Mutations in a minibinder against a Vicia PPC domain-containing protein

The target is a PPC domain-containing protein from Vicia, or possibly one domain of it: MPIGLTPHIIEIDAGADLLYTLFEFARSRGRSIHILNGIGMVADVTLIQSNRSFVSVLGMFDLLSIRGTIIPLSTAECLGVLQITLSDSADDEDDVIQGSVISPLVAYSPMRVTFVSFPNPAF

The starting design is a minibinder of 93 residues: GFEIIDLRKVDLDDLDDDDDYVLWTLRFTDPGSPDDDIVTVSVYANSNTSPETVIKAFRLLIRIYLFLFDGDDDIDDVISVLEDAIEDFLESQ

In silico complex, binder last:
């Protein structure tokens, strides 16, 4: 089965939902995507962390990393989990919060996201 | 039943002129979980965040946890007990 990896860099406006944007990109093209990186600030995110931990991160935070795979299942449905690392940027130390996103992921600033798209996996 | 272990407010940077961020943390036991694991729900927010907003965030986190991991229990009863404890804690701050 041939793998056609196509790189993408997209700009996301402040106020837009990164999850919705990336899901729509995958769904509209009928291709899976793997997110490699993201730059900018996000606000008001809810994360699930390891060890049965959940955190609501309120306010604006720098996005240090974003990773994940999104697989479109139908014209209306995608499967995907995004793992992110956030910094409060108010401290010179490595105070970071990381986890898997279980809420909208709203851009607080203009953001840039780098990913690859590829054919949906076979079953 | 569910038992509260602790409920804390942690300032994350005591040395700055204006501490912009606070971590509120509730830890509780879930008797329905494997090995009676401790569940942690936290709100990480600017120190100026209203108590009402913090309570709403906690309520959402608890509801998500119970929906995902404890679907057989009376979710509303558990939320009510935990939320009452959070409200009492925030009023004492």

The site centres on target residues R52 to L58, which pair with the binder's third strand through backbone hydrogen bonds to binder T40, S42 and Y44. The binder's first helix lies over target F54, while binder Y21 and Y44 meet target F61 and D88. All structures and binding outcomes described here are computed predictions, and none comes from an assay. Each mutant is made from the running best and compared with it.

The mutant L61Q is predicted to bind better than the start and becomes the running best. In the first helix, leucine rested against target V55 and S56. Glutamine touches F54 and V55 and hydrogen-bonds to S56 and the V55 backbone, suggesting that an amide suits these polar groups, although binder I64 loses contact with F54.

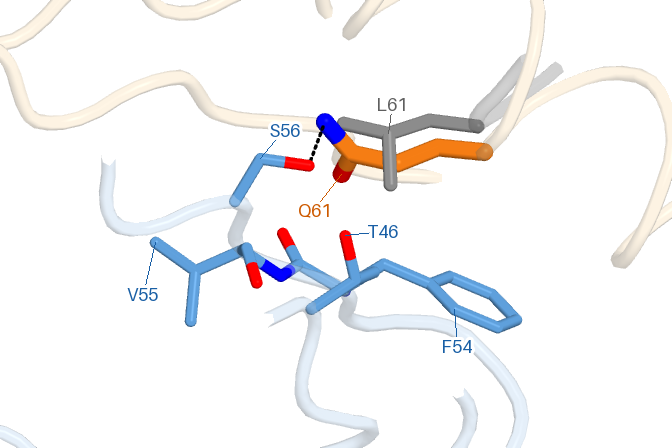
L61Q beside target T46, F54, V55 and S56, with the old side chain gray, the new one orange and target residues blue. Throughout, dashed lines are the polar contacts of just the one model drawn; the text goes by what most predictions agree on, which may be fewer bonds.

V43I+N46R+F69Y is far inferior by the score and is dropped. Binder V43, in the third strand, lay against target L58, which N46 only grazed, and helix residue F69 met target N51. The mutant cannot be placed reliably on the target, so its contacts offer no explanation.

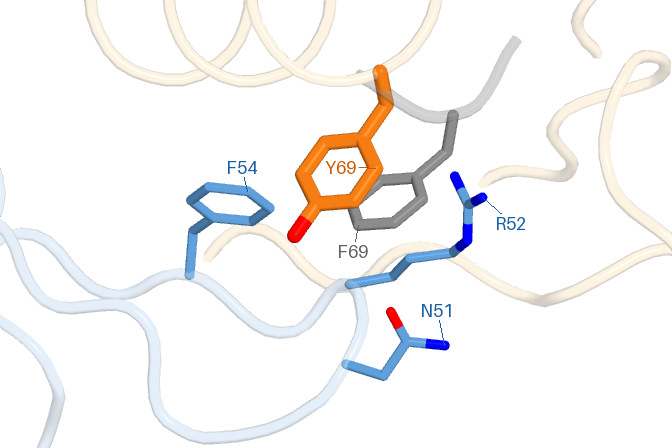
F69Y with target N51, R52 and F54.

V43I+D88E is predicted to bind much worse and is discarded. Binder D88, in the second helix, had no lasting target contact, and the new pose is uncertain. Suspicion falls on V43I beside target L58, since both rejected mutants contain it, but neither isolates it.

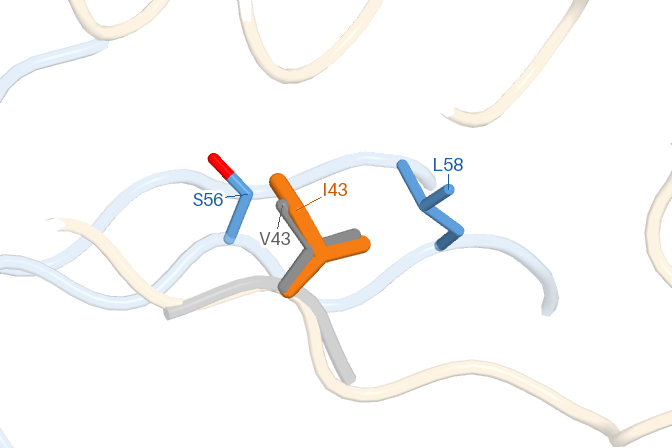
V43I with target S56 and L58.

For S42A+L60I+I64V, predicted binding is far worse, and the running best stands. Binder S42 paired with target F54 and S56, while in the helix L60 brushed target T46 and I64 met I102. Trimming side chains may loosen this fit, though no dependable pose shows it.

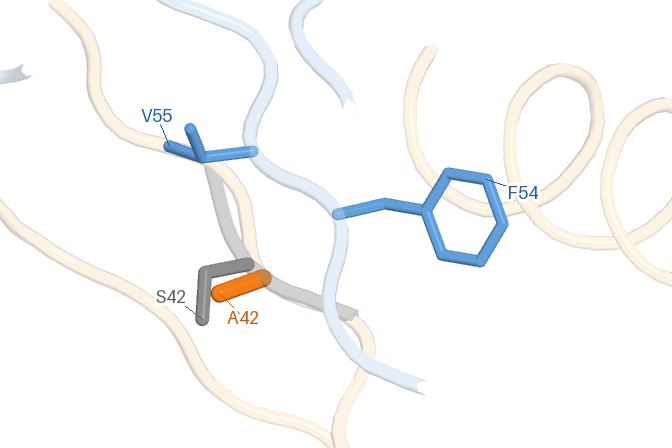
S42A, laid onto the earlier design's pose, with target F54 and V55.

V41M+L68I is about level by the score and is not kept. Methionine in the strand lies against target F54 as valine did, and helix position 68 makes no persistent contact with either side chain. Binder Q61 loses its hydrogen bond to the target V55 backbone.

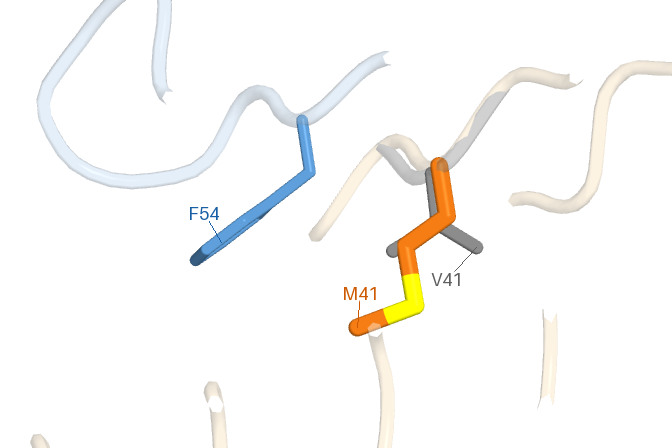
V41M with target F54.

S42R leaves predicted binding essentially unchanged and is not adopted. Arginine preserves the backbone pairing with target F54 and S56 and the contact with V55. It adds a hydrogen bond to target S53, without evident benefit.

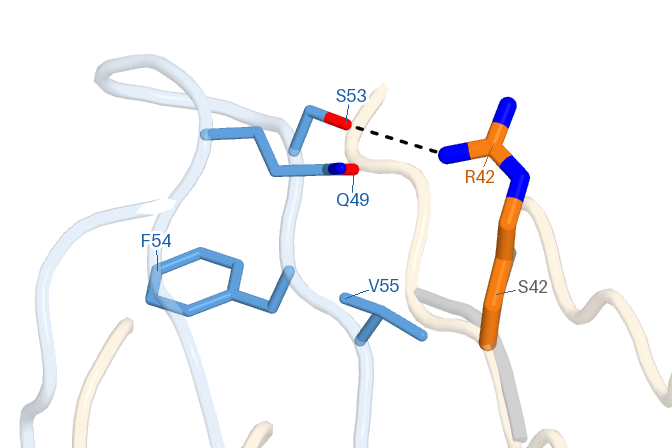
S42R with target Q49, S53, F54 and V55.

By the score, V39Y+S42Q+F69Q is greatly inferior, so it is set aside. Binder V39 had skimmed target R52, S42 had held the strand pairing, and F69 had touched target N51. With no trustworthy new pose, the loss cannot be traced to any one mutation.

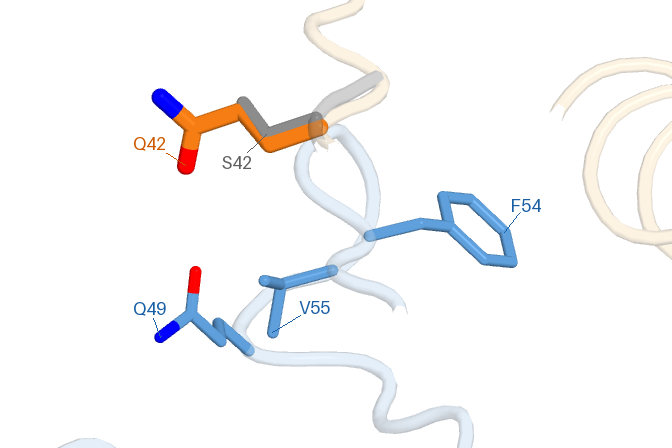
S42Q with target Q49, F54 and V55.

S42R+N46R+L60A is superior by the score and is carried forward. Binder R42 keeps the backbone pairing and hydrogen-bonds to target Q49 as well as S53. Positions 46 and 60 give up their faint contacts with target L58 and T46. Because S42R alone was neutral, the gain seems to need at least one of its companions.

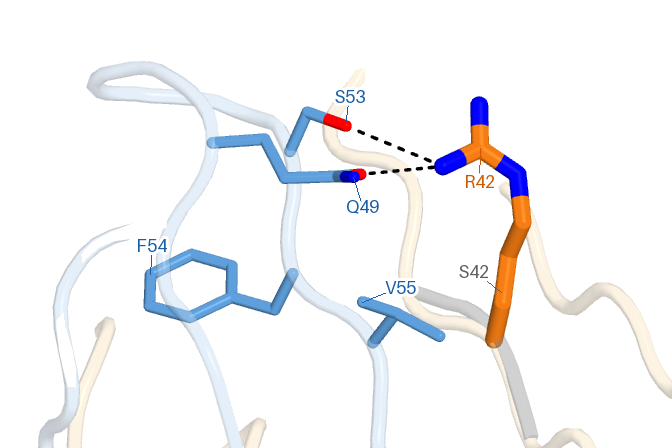
S42R among target Q49, S53, F54 and V55.

D37N+V43H is predicted to bind far worse and is rejected. Binder loop residue D37 lay against target R52, and V43 against L58. Removing a negative charge near arginine or setting a polar ring against leucine could each be costly, but the pose is too uncertain to tell.

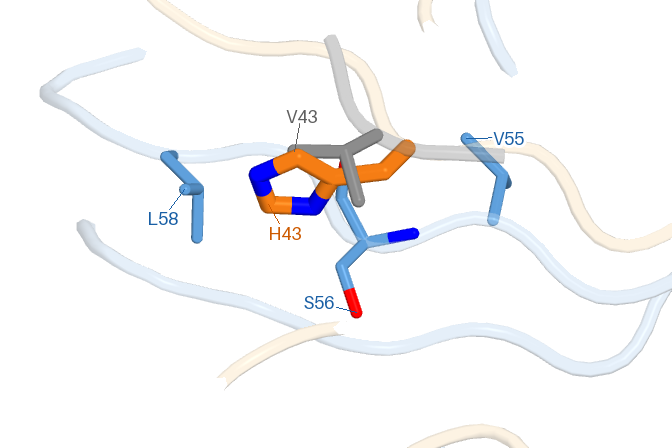
V43H, laid onto the earlier design's pose, with target V55, S56 and L58.

D37E+V43L also proves far inferior by the score and is dropped. It preserves the charge that faced target R52 and the hydrophobicity that faced L58, yet yields no reliable complex. Side-chain length or shape may therefore matter at one or both positions.

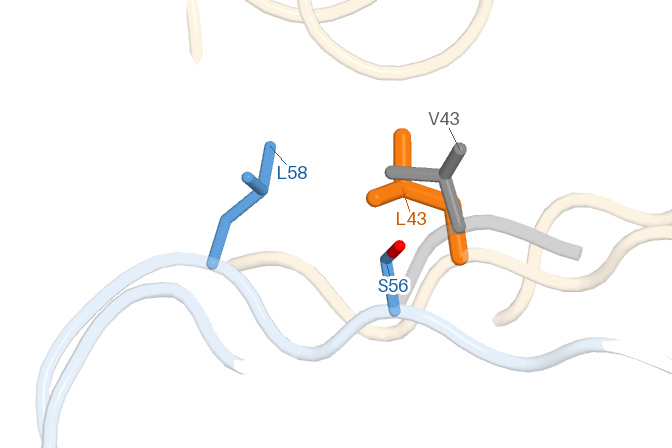
V43L with target S56 and L58.

With V41M, the design is predicted to bind better, and the mutation is kept. Methionine takes over valine's contact with target F54, binder Y44 gains contact with target V57, and Q61 again loses its bond to the V55 backbone. The earlier neutral result came with L68I and before S42R+N46R+L60A, so the value of the longer side chain appears to depend on the rest of the binder.

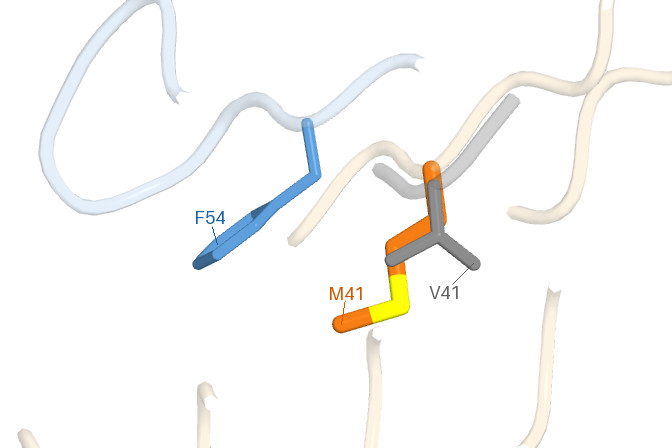
V41M beside target F54.

Y21R+A57T is superior by the score and becomes the running best. In the second strand, tyrosine simply rested on target D88, whereas arginine also forms salt bridges with D88 and D95. Helix residue A57 had leaned on target L58, but threonine only brushes it and S56. Binder Y44 trades its F61 contact and D88 hydrogen bond for contact with target V55, binder A45 leaves L58, and I64 and F69 regain F54. Charge pairing plausibly drives the gain, although Y21R is not tested alone.

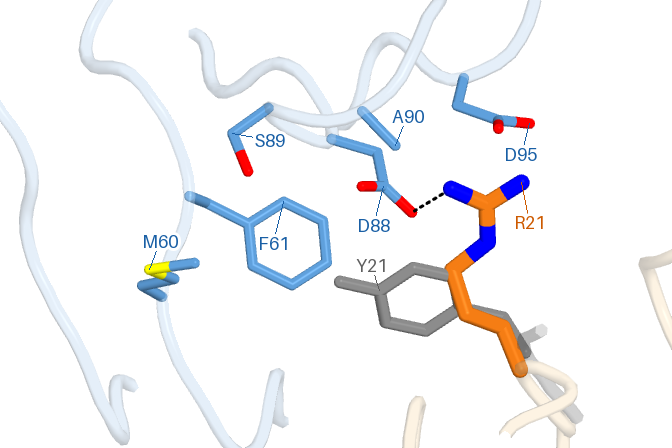
Y21R with target M60, F61, D88, S89, A90 and D95.

V43I+F69Y is predicted to bind better, and both mutations are retained. Isoleucine keeps valine's contact with target L58. Phenylalanine had touched target I48, N51 and F54; tyrosine lies against R52 and F54 and hydrogen-bonds to N51 and the R52 backbone, as its added hydroxyl allows. Target R52 also gains a salt bridge from binder D30 and a hydrogen bond from Y65. Binder A45 returns to L58, while Q61 leaves F54. The same pair fared badly with N46R earlier, yet R46 is present here too, so the other intervening mutations probably make the difference.

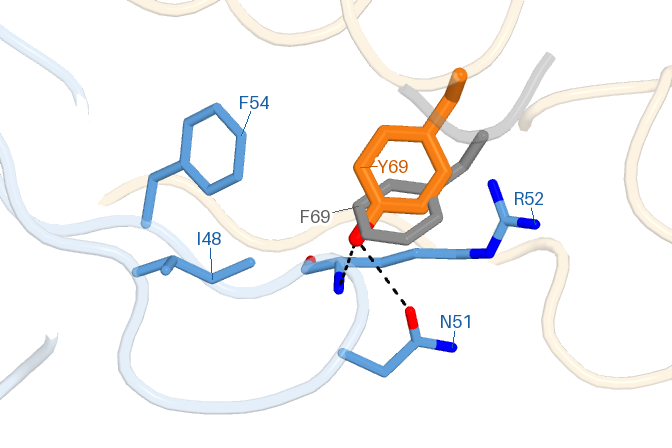
F69Y with target I48, N51, R52 and F54.

A45E is inferior by the score and is discarded. Both alanine and glutamate contact target L58 from the third strand, so the likely cost is a larger, charged group against a hydrophobic side chain.

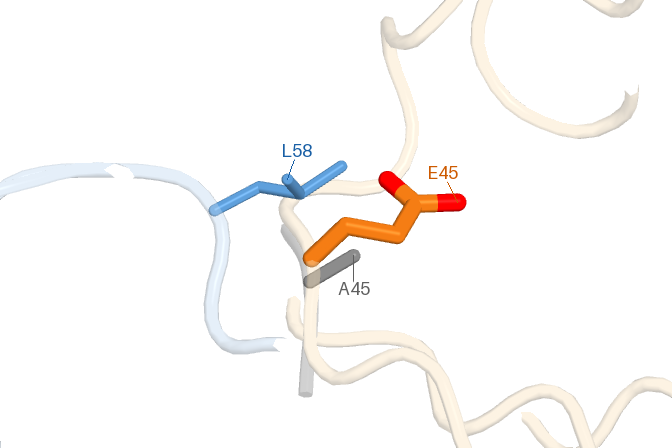
A45E with target L58.

L15A+V39A+R42N makes little difference to predicted binding and is not carried forward. Binder loop position 15 still has no lasting contact, A39 reaches target R52 less well than valine, and T40 gains contact with target S53. Asparagine keeps the backbone pairing and V55 contact of position 42, suggesting that arginine is dispensable there in this setting.

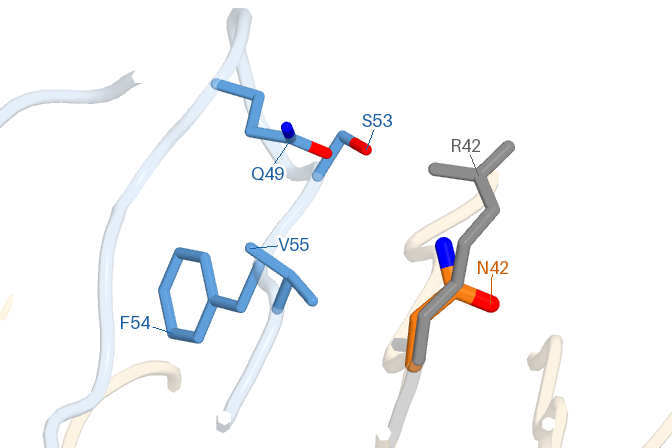
R42N with target Q49, S53, F54 and V55.

By the score, L15R is roughly equivalent to the running best, which stays in place. Leucine had no stable partner on the target, whereas arginine forms a salt bridge with target D92. A bridge from a loop may gain too little to offset lost mobility and hydration.

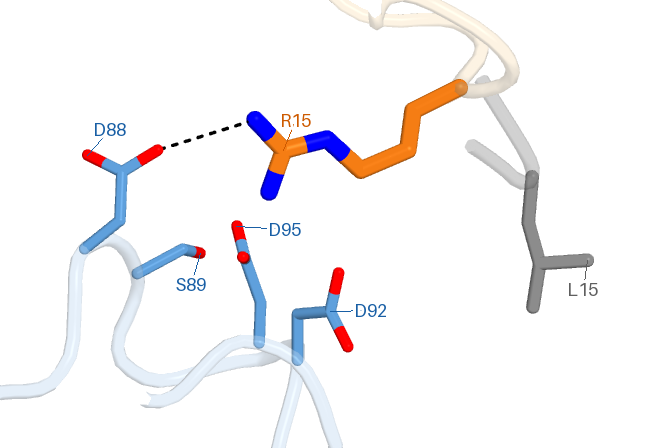
L15R with target D88, S89, D92 and D95.

A45K+Q61E is predicted to bind much worse and is rejected. Lysine still touches target L58, and glutamate keeps the hydrogen bond to S56 while adding one to its backbone. Binder Y69 engages target N51 more closely, but D30 and Y65 lose their polar links to R52, and Y44 leaves V57. A charge beside L58 may again be harmful, though Q61E could share the blame.

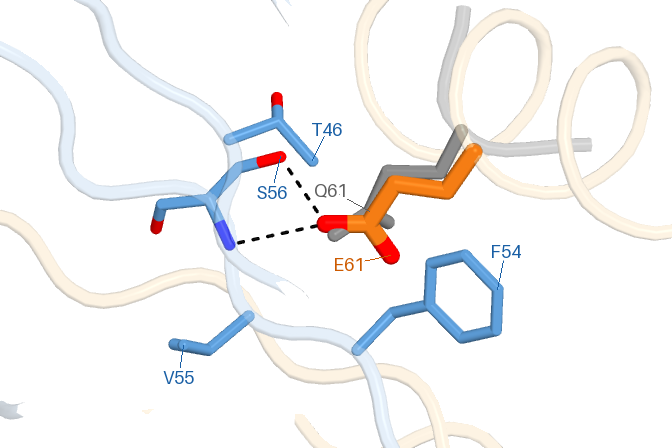
Q61E with target T46, F54, V55 and S56.

Y65I is far inferior by the score and is not kept. From the helix, tyrosine hydrogen-bonded to target R52 and lay against both R52 and F54, whereas isoleucine touches only F54. Binder V39 gains contact with F54, but M41 and I64 lose it, and Y69 loses its bond to the R52 backbone. The tyrosine thus seems to organise its neighbours as well as making its own contacts.

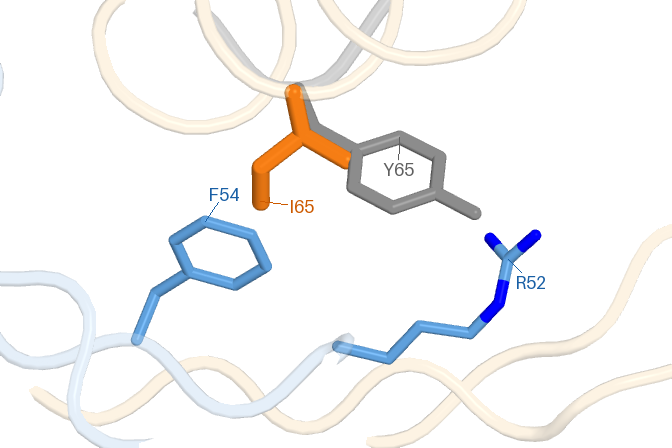
Y65I with target R52 and F54.

The best design overall carries Y21R+V41M+S42R+V43I+N46R+A57T+L60A+L61Q+F69Y, has a confidently modelled interface and is predicted to bind far better than the start: GFEIIDLRKVDLDDLDDDDDRVLWTLRFTDPGSPDDDIVTMRIYARSNTSPETVIKTFRAQIRIYLFLYDGDDDIDDVISVLEDAIEDFLESQ

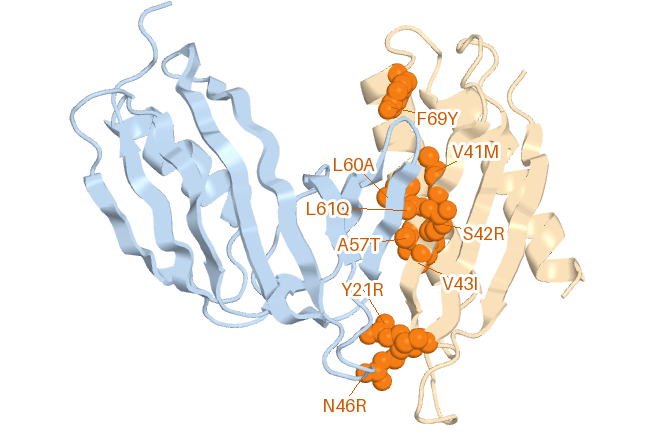
The final complex, with the target pale blue, the binder pale orange and side chains that differ from the start as orange spheres.

Against this target, the predictions favor a binder strand whose positions 40, 42 and 44 pair with the backbone from target R52 to L58. Hydrophobic side chains support that pairing, with binder M41 on target F54, I43 and a small A45 on L58, and Y44 on V57 and I97. In the helix they favor I64 against target F54 and I102, a neutral amide at 61 beside S56, and tyrosines at 65 and 69 that combine ring packing with hydrogen bonds around N51, R52 and F54. The preferred design also pairs charges, binder R21 with target D88 and binder D30 with target R52, although an extra salt bridge from position 15 brings no clear benefit. The predictions argue against charged residues at 45 and against exchanging Y65 for isoleucine. They also suggest caution at 43, where mutants containing histidine or leucine fare badly and isoleucine is accepted only alongside other changes.